# Side-chain changes in a minibinder against a carboxymuconolactone decarboxylase family protein

The site posed a problem of mixed chemistry: nonpolar side chains lay among charged and polar ones, across several helices and a loop. A binder had to cover the greasy surface without leaving polar groups buried and unpaired. The target was a carboxymuconolactone decarboxylase family protein from Sphingomonadaceae, and the binder was a helical minibinder of 66 residues. All structures and binding outcomes were computed, and none was checked by experiment.

Target sequence: MSEEMRRATGRQTFEEILGLPAGDPATPLMVAAQDFVFAEVWNRPGLDRRSRRWITLASVAAAGSPTAIHAYALAGLASGDLTMPELREFTLQFAIFQGFPKAVEVERILDEIARAQEDQLL

Starting binder: SRERLIETFLDLLSALHRARKSSSSSKKKKKRERRLERRLRDLASRHPDIFGDADDVSFDGPEFIL

Computed backbone of the complex, before any changes:
């Protein structure tokens, strides 16, 4: 795959996964994210996108990044890959291994998304 | 707070991206796109410390969300 094709694939995959427009990477970390993580890893056949979404959600929730939790939960809902009832079950399962304080933060974020959808902000 | 502003920006940007990807060309779709674009620019212009120069505001999502 040419460098140009890899960049294009990474941009397209980023938009499919996150439901946000892709940008131009400005740092080595962002180049790796677009050209490897999104261009290759998300497209590998050994694990489907839905499974990769659950792994990603658990990982960013454990890291405690509110912005990443919000982005990936919203993306899962907007893409149709995940449902709110499933995200509530995920939060309960996550609490068992990561503790209730972190899970409450995930639940707060899900509540904000649900309210935004009801208010048709989204 | 900074986090809440970023979350609001992400909600609006996600909504705009979805609206642009729709196959519909209705007047309702175009009106919604313009409303969302206006809200994004207004939010960014009020908070240049977070979103940069309002004249150069990009509607690209945060690249470091992984």

Each design was made from, and compared with, the best one so far, called the working design. Target residues are identified as such throughout; all others belong to the binder.

## Helix 1 and the surface around target His70

The E7F change was predicted to enhance binding. Glu7 had rested against target His70 and formed a salt bridge with target Arg108. Phe7 kept the histidine contact and reached target Pro66 and Ile109, while Glu3 took over the salt bridge. The ring probably covered nonpolar surface at little electrostatic cost. This became the working design.

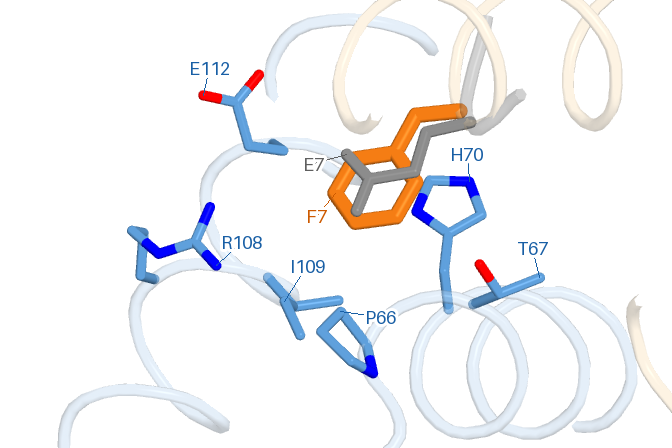
E7F beside target Pro66, His70, Arg108 and Ile109, with the old side chain gray, the new one orange and target residues blue. Each close-up shows one of several predicted models, with close polar atoms joined by dashes; the text counts only contacts that most of the models share.

The I6V+F7Y+R32L variant was predicted to bind the target far worse. Ile6 had lain against target Thr67, Phe7 had covered the patch around target His70, and Arg32 had grazed target Gln120. The variant could not be placed reliably on the target, so no new contacts could explain the loss. It was set aside.

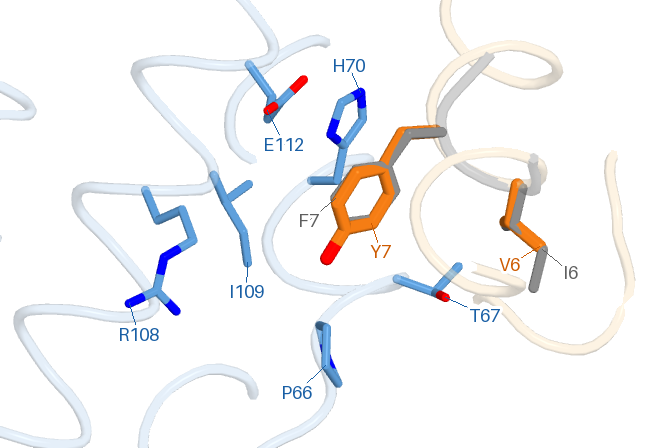
F7Y and I6V near target Pro66, Thr67, His70 and Ile109.

With L12V+K21R+E63V, predicted binding held steady. Position 12 had no stable contact either way. Arg21 only brushed target Glu15, where Lys21 had formed a salt bridge, and Val63 retained little of Glu63's contact with target Met30. Neither interaction appeared essential, and the working design stayed as it was.

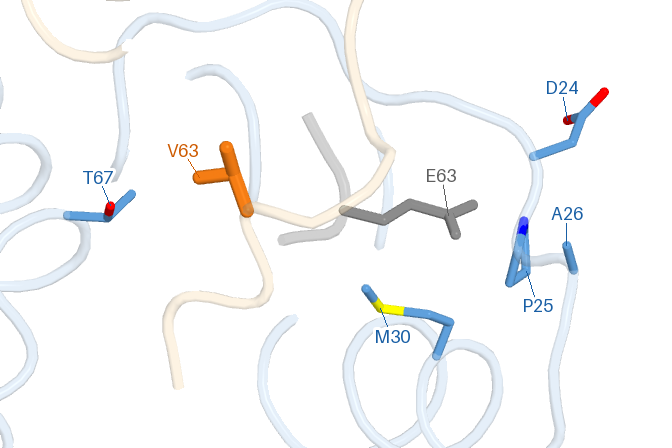
E63V near target Pro25, Ala26 and Met30.

## The patch around target Leu74

Following D11F+S58G+G61A+P62M, the binder was expected to bind more strongly. Asp11 had hydrogen-bonded to target His70, whereas Phe11 lay against target Leu74, Ala116, Gln117 and Gln120. Met62 reached target Phe14 and Met30, where Pro62 had only skimmed target Leu20. Position 61 lost a backbone hydrogen bond to target Pro21, and position 58 made no stable contact. Added nonpolar burial plausibly outweighed the lost bonds, although no change was isolated. All four were carried forward.

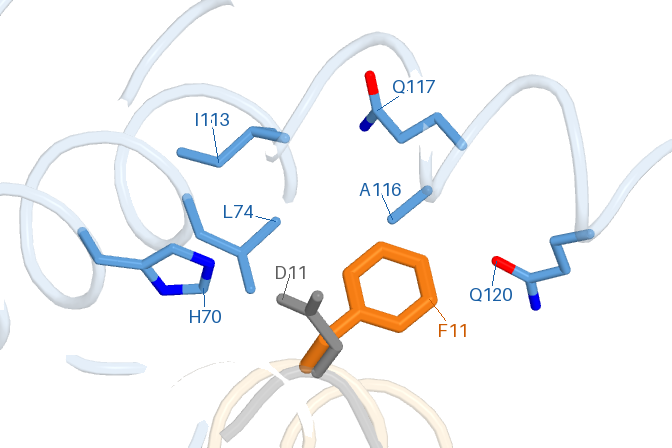
D11F among target His70, Leu74, Ala116, Gln117 and Gln120.

For E3I+F11A, the prediction was reduced binding. Ile3 still met target Pro66 but could not pair with target Arg108. Ala11 was too short to cover the patch that Phe11 had occupied, and Ser14 lost its contact with target Leu74. Either the missing charge or the missing bulk could have been responsible, and neither change was kept.

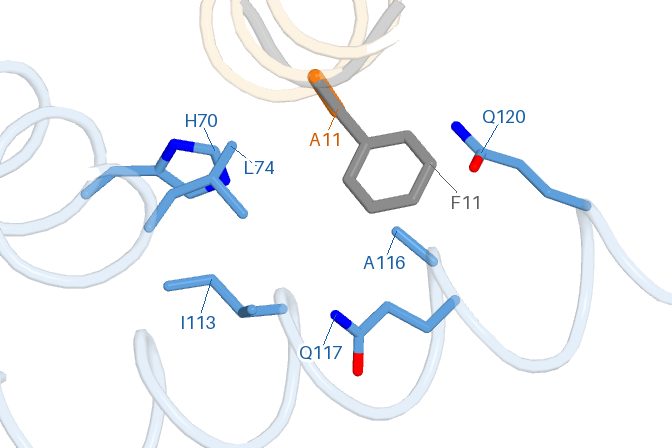
F11A facing target Leu74, Ala116, Gln117 and Gln120.

## Helix 3 and the target loop

The D60H variant bound the target about as well in the model. Asp60 had only grazed target Gly23 and Asp24, and His60 made no lasting contact, suggesting that this side chain contributed little. The change was not adopted.

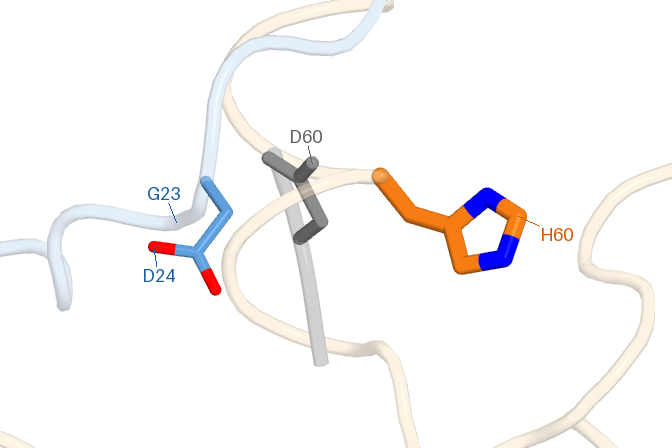
D60H beside target Gly23 and Asp24.

With A15Q+D60T+F64L, modelled binding improved. Gln15 and Thr60 lost the faint contacts of their predecessors, and Leu64 kept the backbone hydrogen bond to target Thr67. The gains lay elsewhere: Phe59 met target Pro25, and Asp56 hydrogen-bonded to the backbone of target Asp24, despite the nearness of their negative charges. The benefit may have come indirectly, from the way this segment settled against the loop. This became the working design.

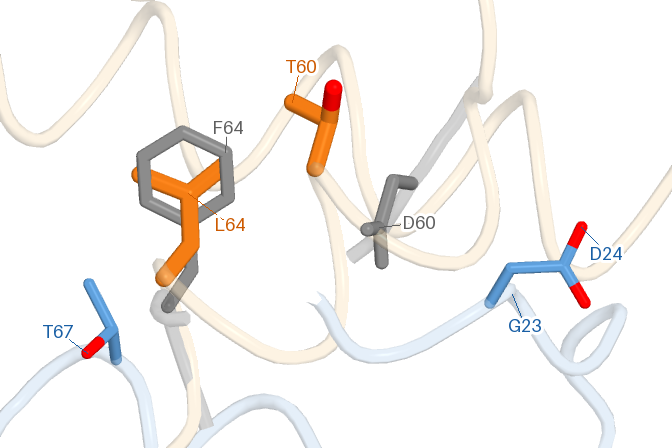
F64L and D60T with target Gly23, Asp24 and Thr67.

Following A61N, the binder was predicted to bind more weakly. Ala61 had lightly touched target Leu20, while Asn61 found no stable partner. Its neighbours shifted: Thr60 gained contacts with target Phe14 and Leu20, but Phe59 moved from target Pro25 to target Gly23, and Asp56 lost its hydrogen bond. The larger, polar side chain apparently disturbed the fit along the loop, so Ala61 stayed.

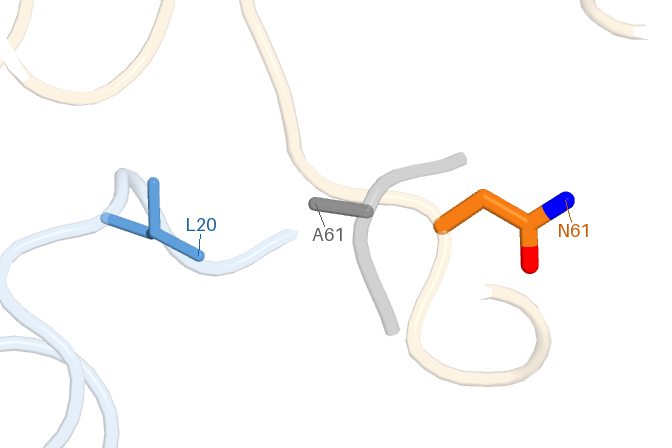
A61N next to target Leu20.

## Helix 1 against the target helices

The combination F11D+Q15A+G58S+L64V was predicted to reduce binding sharply. Asp11 regained the hydrogen bond to target His70 and touched target Leu121, but gave up the patch around target Leu74. Val64 lost the backbone bond to target Thr67, while Ala15 and Ser58 made little or no contact. Removing the ring was a likely contributor, though not a separable one. The design was dropped.

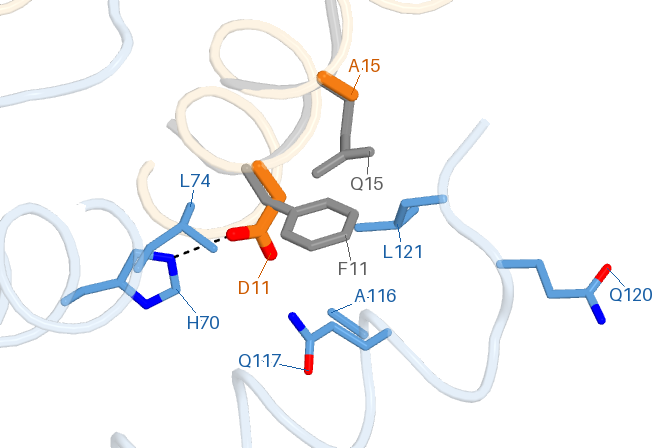
F11D and Q15A near target His70, Leu74, Gln120 and Leu121.

The F7I+G58A+A61F variant was computed to bind far worse. Ile7 kept target Thr67 and His70 but lost target Pro66, Ile109 and Glu112, and the Glu3 salt bridge disappeared. Ala58 remained marginal, and Phe61 found no stable contact. A branched side chain may have replaced the flat ring poorly, and bulk at position 61 may have added to the cost. None was retained.

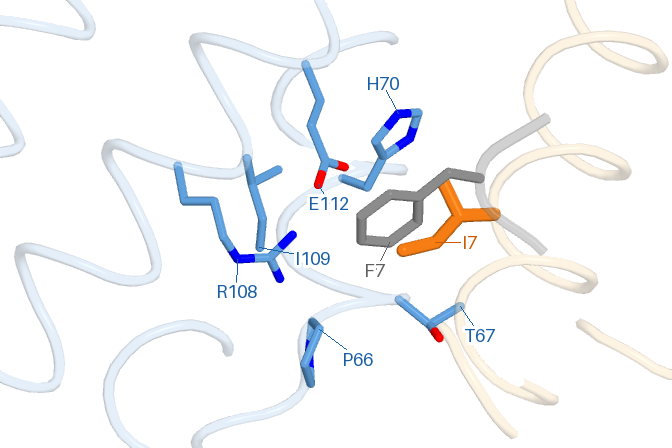
F7I among target Pro66, Thr67, His70, Ile109 and Glu112.

With E3V+Q15T+H17R, predicted binding weakened greatly. Glu3 had paired with target Arg108, and His17 had nestled against target Glu15, Gly19, Leu20 and Pro21; Gln15 had lacked a steady partner. No trustworthy complex emerged, so positions 3 and 17 were suspects only because of their former contacts. The working design stood.

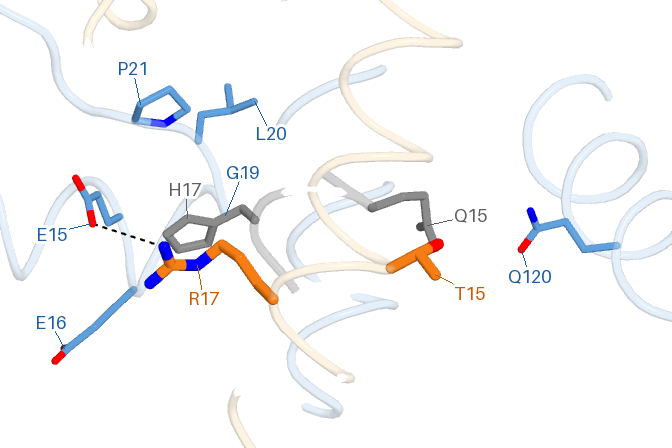
H17R and Q15T with target Glu15, Gly19, Leu20, Pro21 and Gln120.

Following F7G, the binder was expected to hold the target more weakly. Phe7 had spanned target Pro66, Thr67, His70, Ile109 and Glu112, whereas Gly7 scarcely reached the histidine and glutamate. A new contact between Leu10 and target Ala71 did not compensate. This single change supported a direct role for the ring, which was kept.

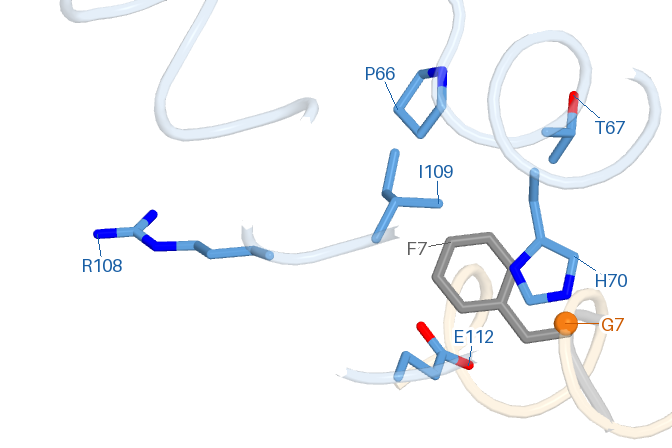
F7G facing target Pro66, Thr67, His70, Ile109 and Glu112.

For F7Y+Q15V+V57Y+A61G, the prediction was a large loss of binding. Tyr7 kept most of the ring's contacts, except with target Glu112, and Val15 gained target Gln120. Tyr57 and Gly61 lost faint contacts with the target loop, and the Asp56 hydrogen bond disappeared. These differences did not readily explain so large a loss. Both tyrosine designs at position 7 fared badly, perhaps because the hydroxyl fitted poorly, but neither isolated it. The changes were discarded.

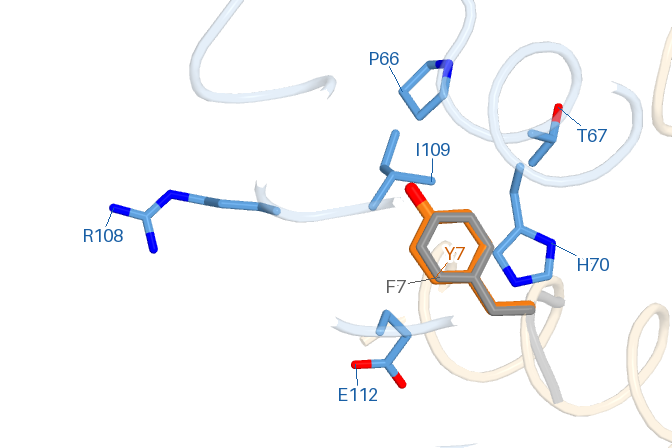
F7Y against target Pro66, Thr67, His70 and Ile109.

## The surface around target Met30 and the helical face

The F59G+E63K variant was predicted to bind the target better. Phe59 had covered target Pro25, Ala26 and Met30, while Gly59 only skimmed target Gly23 and Asp24, and Met62 now reached the proline. Lys63 lost Glu63's faint contact with target Met30, and Leu64 lost its backbone bond. The contacts alone did not explain the gain; less negative charge near the acidic loop may have helped. Both changes entered the working design.

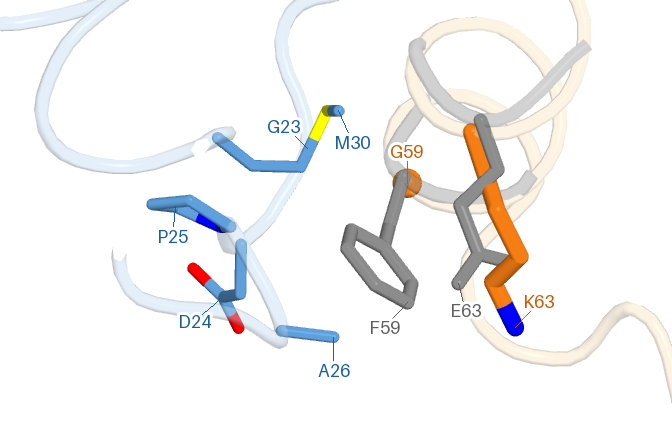
F59G and E63K near target Asp24, Pro25, Ala26 and Met30.

With F7E+F11V+G58F+L66I, computed binding weakened substantially. Glu7 took the salt bridge with target Arg108 from Glu3 but sat near the like charge of target Glu112. Val11 hardly reached target His70 and Leu74. Phe58 met target Pro21 and Ile66 added target Ala33 and Phe38, apparently too little to offset losing both rings on helix 1. The design was rejected.

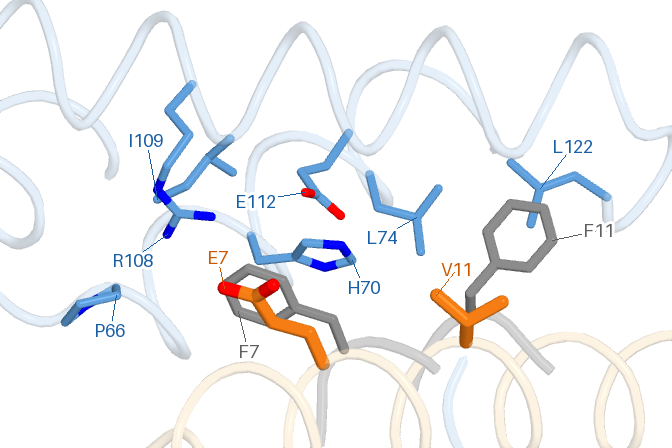
F7E and F11V with target His70, Leu74, Arg108 and Glu112.

Following S23P+D49E+I65V, the binder was modelled as binding more weakly. Positions 23 and 49 lay in loops without stable target contacts. Ile65 had touched target Ala71, and Val65 added target Phe14 and Leu18, but Met62 lost that phenylalanine and Asp56 lost its hydrogen bond. The local gain may have come at its neighbours' expense, and the changes were not kept.

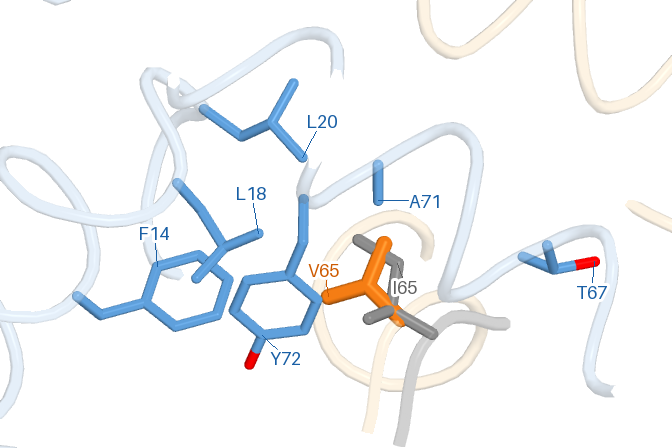
I65V among target Phe14, Leu18 and Ala71.

The changes R4I+F7M+R32E were predicted to reduce binding. Ile4 forfeited Arg4's salt bridge with target Glu112, and Met7 retained only target His70 among the ring's partners. Position 32 had no stable contact either way. Lost charge pairing and poorer coverage were both plausible causes, and the working design was unchanged.

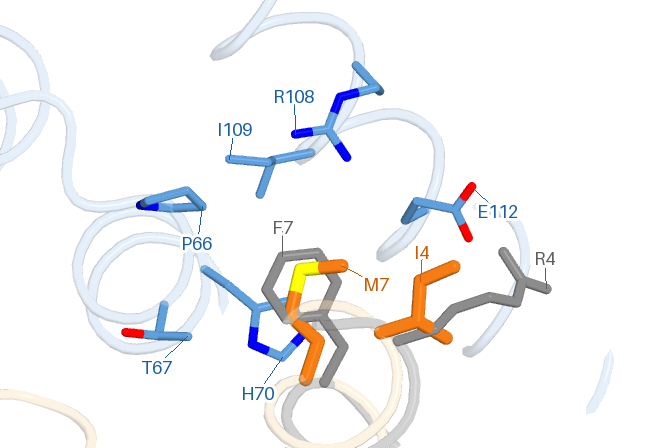
F7M and R4I near target Pro66, His70, Ile109 and Glu112.

The S25K+I65V variant was expected to bind the target worse. Position 25 made no stable contact before or after. Val65 again gained target Phe14 and Leu18, with the same losses at Met62 and Asp56. The repeat alongside a different loop change pointed to I65V as the likely cause, although it was never tested alone. The design was set aside.

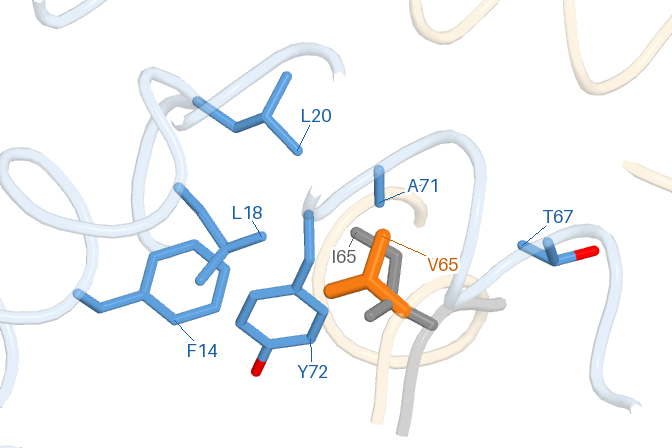
I65V with target Phe14, Leu18, Leu20 and Ala71.

## The whole interface

The best design was the one produced by F59G+E63K, which carried E7F+D11F+A15Q+S58G+F59G+D60T+G61A+P62M+E63K+F64L relative to the start. It was predicted to bind far better than the starting binder, with a confidently modelled interface.

Final binder: SRERLIFTFLFLLSQLHRARKSSSSSKKKKKRERRLERRLRDLASRHPDIFGDADDVGGTAMKLIL

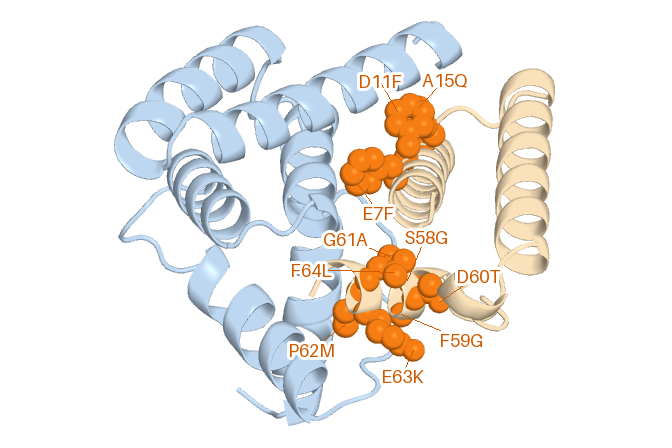
The final complex, with the target pale blue, the binder pale orange and side chains that differ from the start as orange spheres.

The predictions favored two phenylalanines a turn apart on helix 1: Phe7 against target Pro66, His70, Ile109 and Glu112, and Phe11 against target Leu74, Ala116, Gln117 and Gln120. The evidence was firmest for Phe7, which single changes isolated. Beside them, the favored design paired acidic Glu3 with target Arg108 and basic Arg4 with target Glu112, and laid Leu13 and His17 over target Leu20 and Pro21. On helix 3, it had a small residue at 61, a flexible nonpolar Met62 across target Phe14, Pro25 and Met30, and Ile65 on target Ala71. Nearby, Asp56 hydrogen-bonded to the target loop's backbone.

The predictions disfavored every design that replaced either phenylalanine, removed the charge at 3 or 4, enlarged Ala61 or shortened Ile65, although most of those changes came with others. Positions 60 and 63 were more tolerant. Extra contacts were not enough in themselves: the models preferred aromatic coverage of the target's helices with the neighbouring salt bridges and the fit along its loop preserved.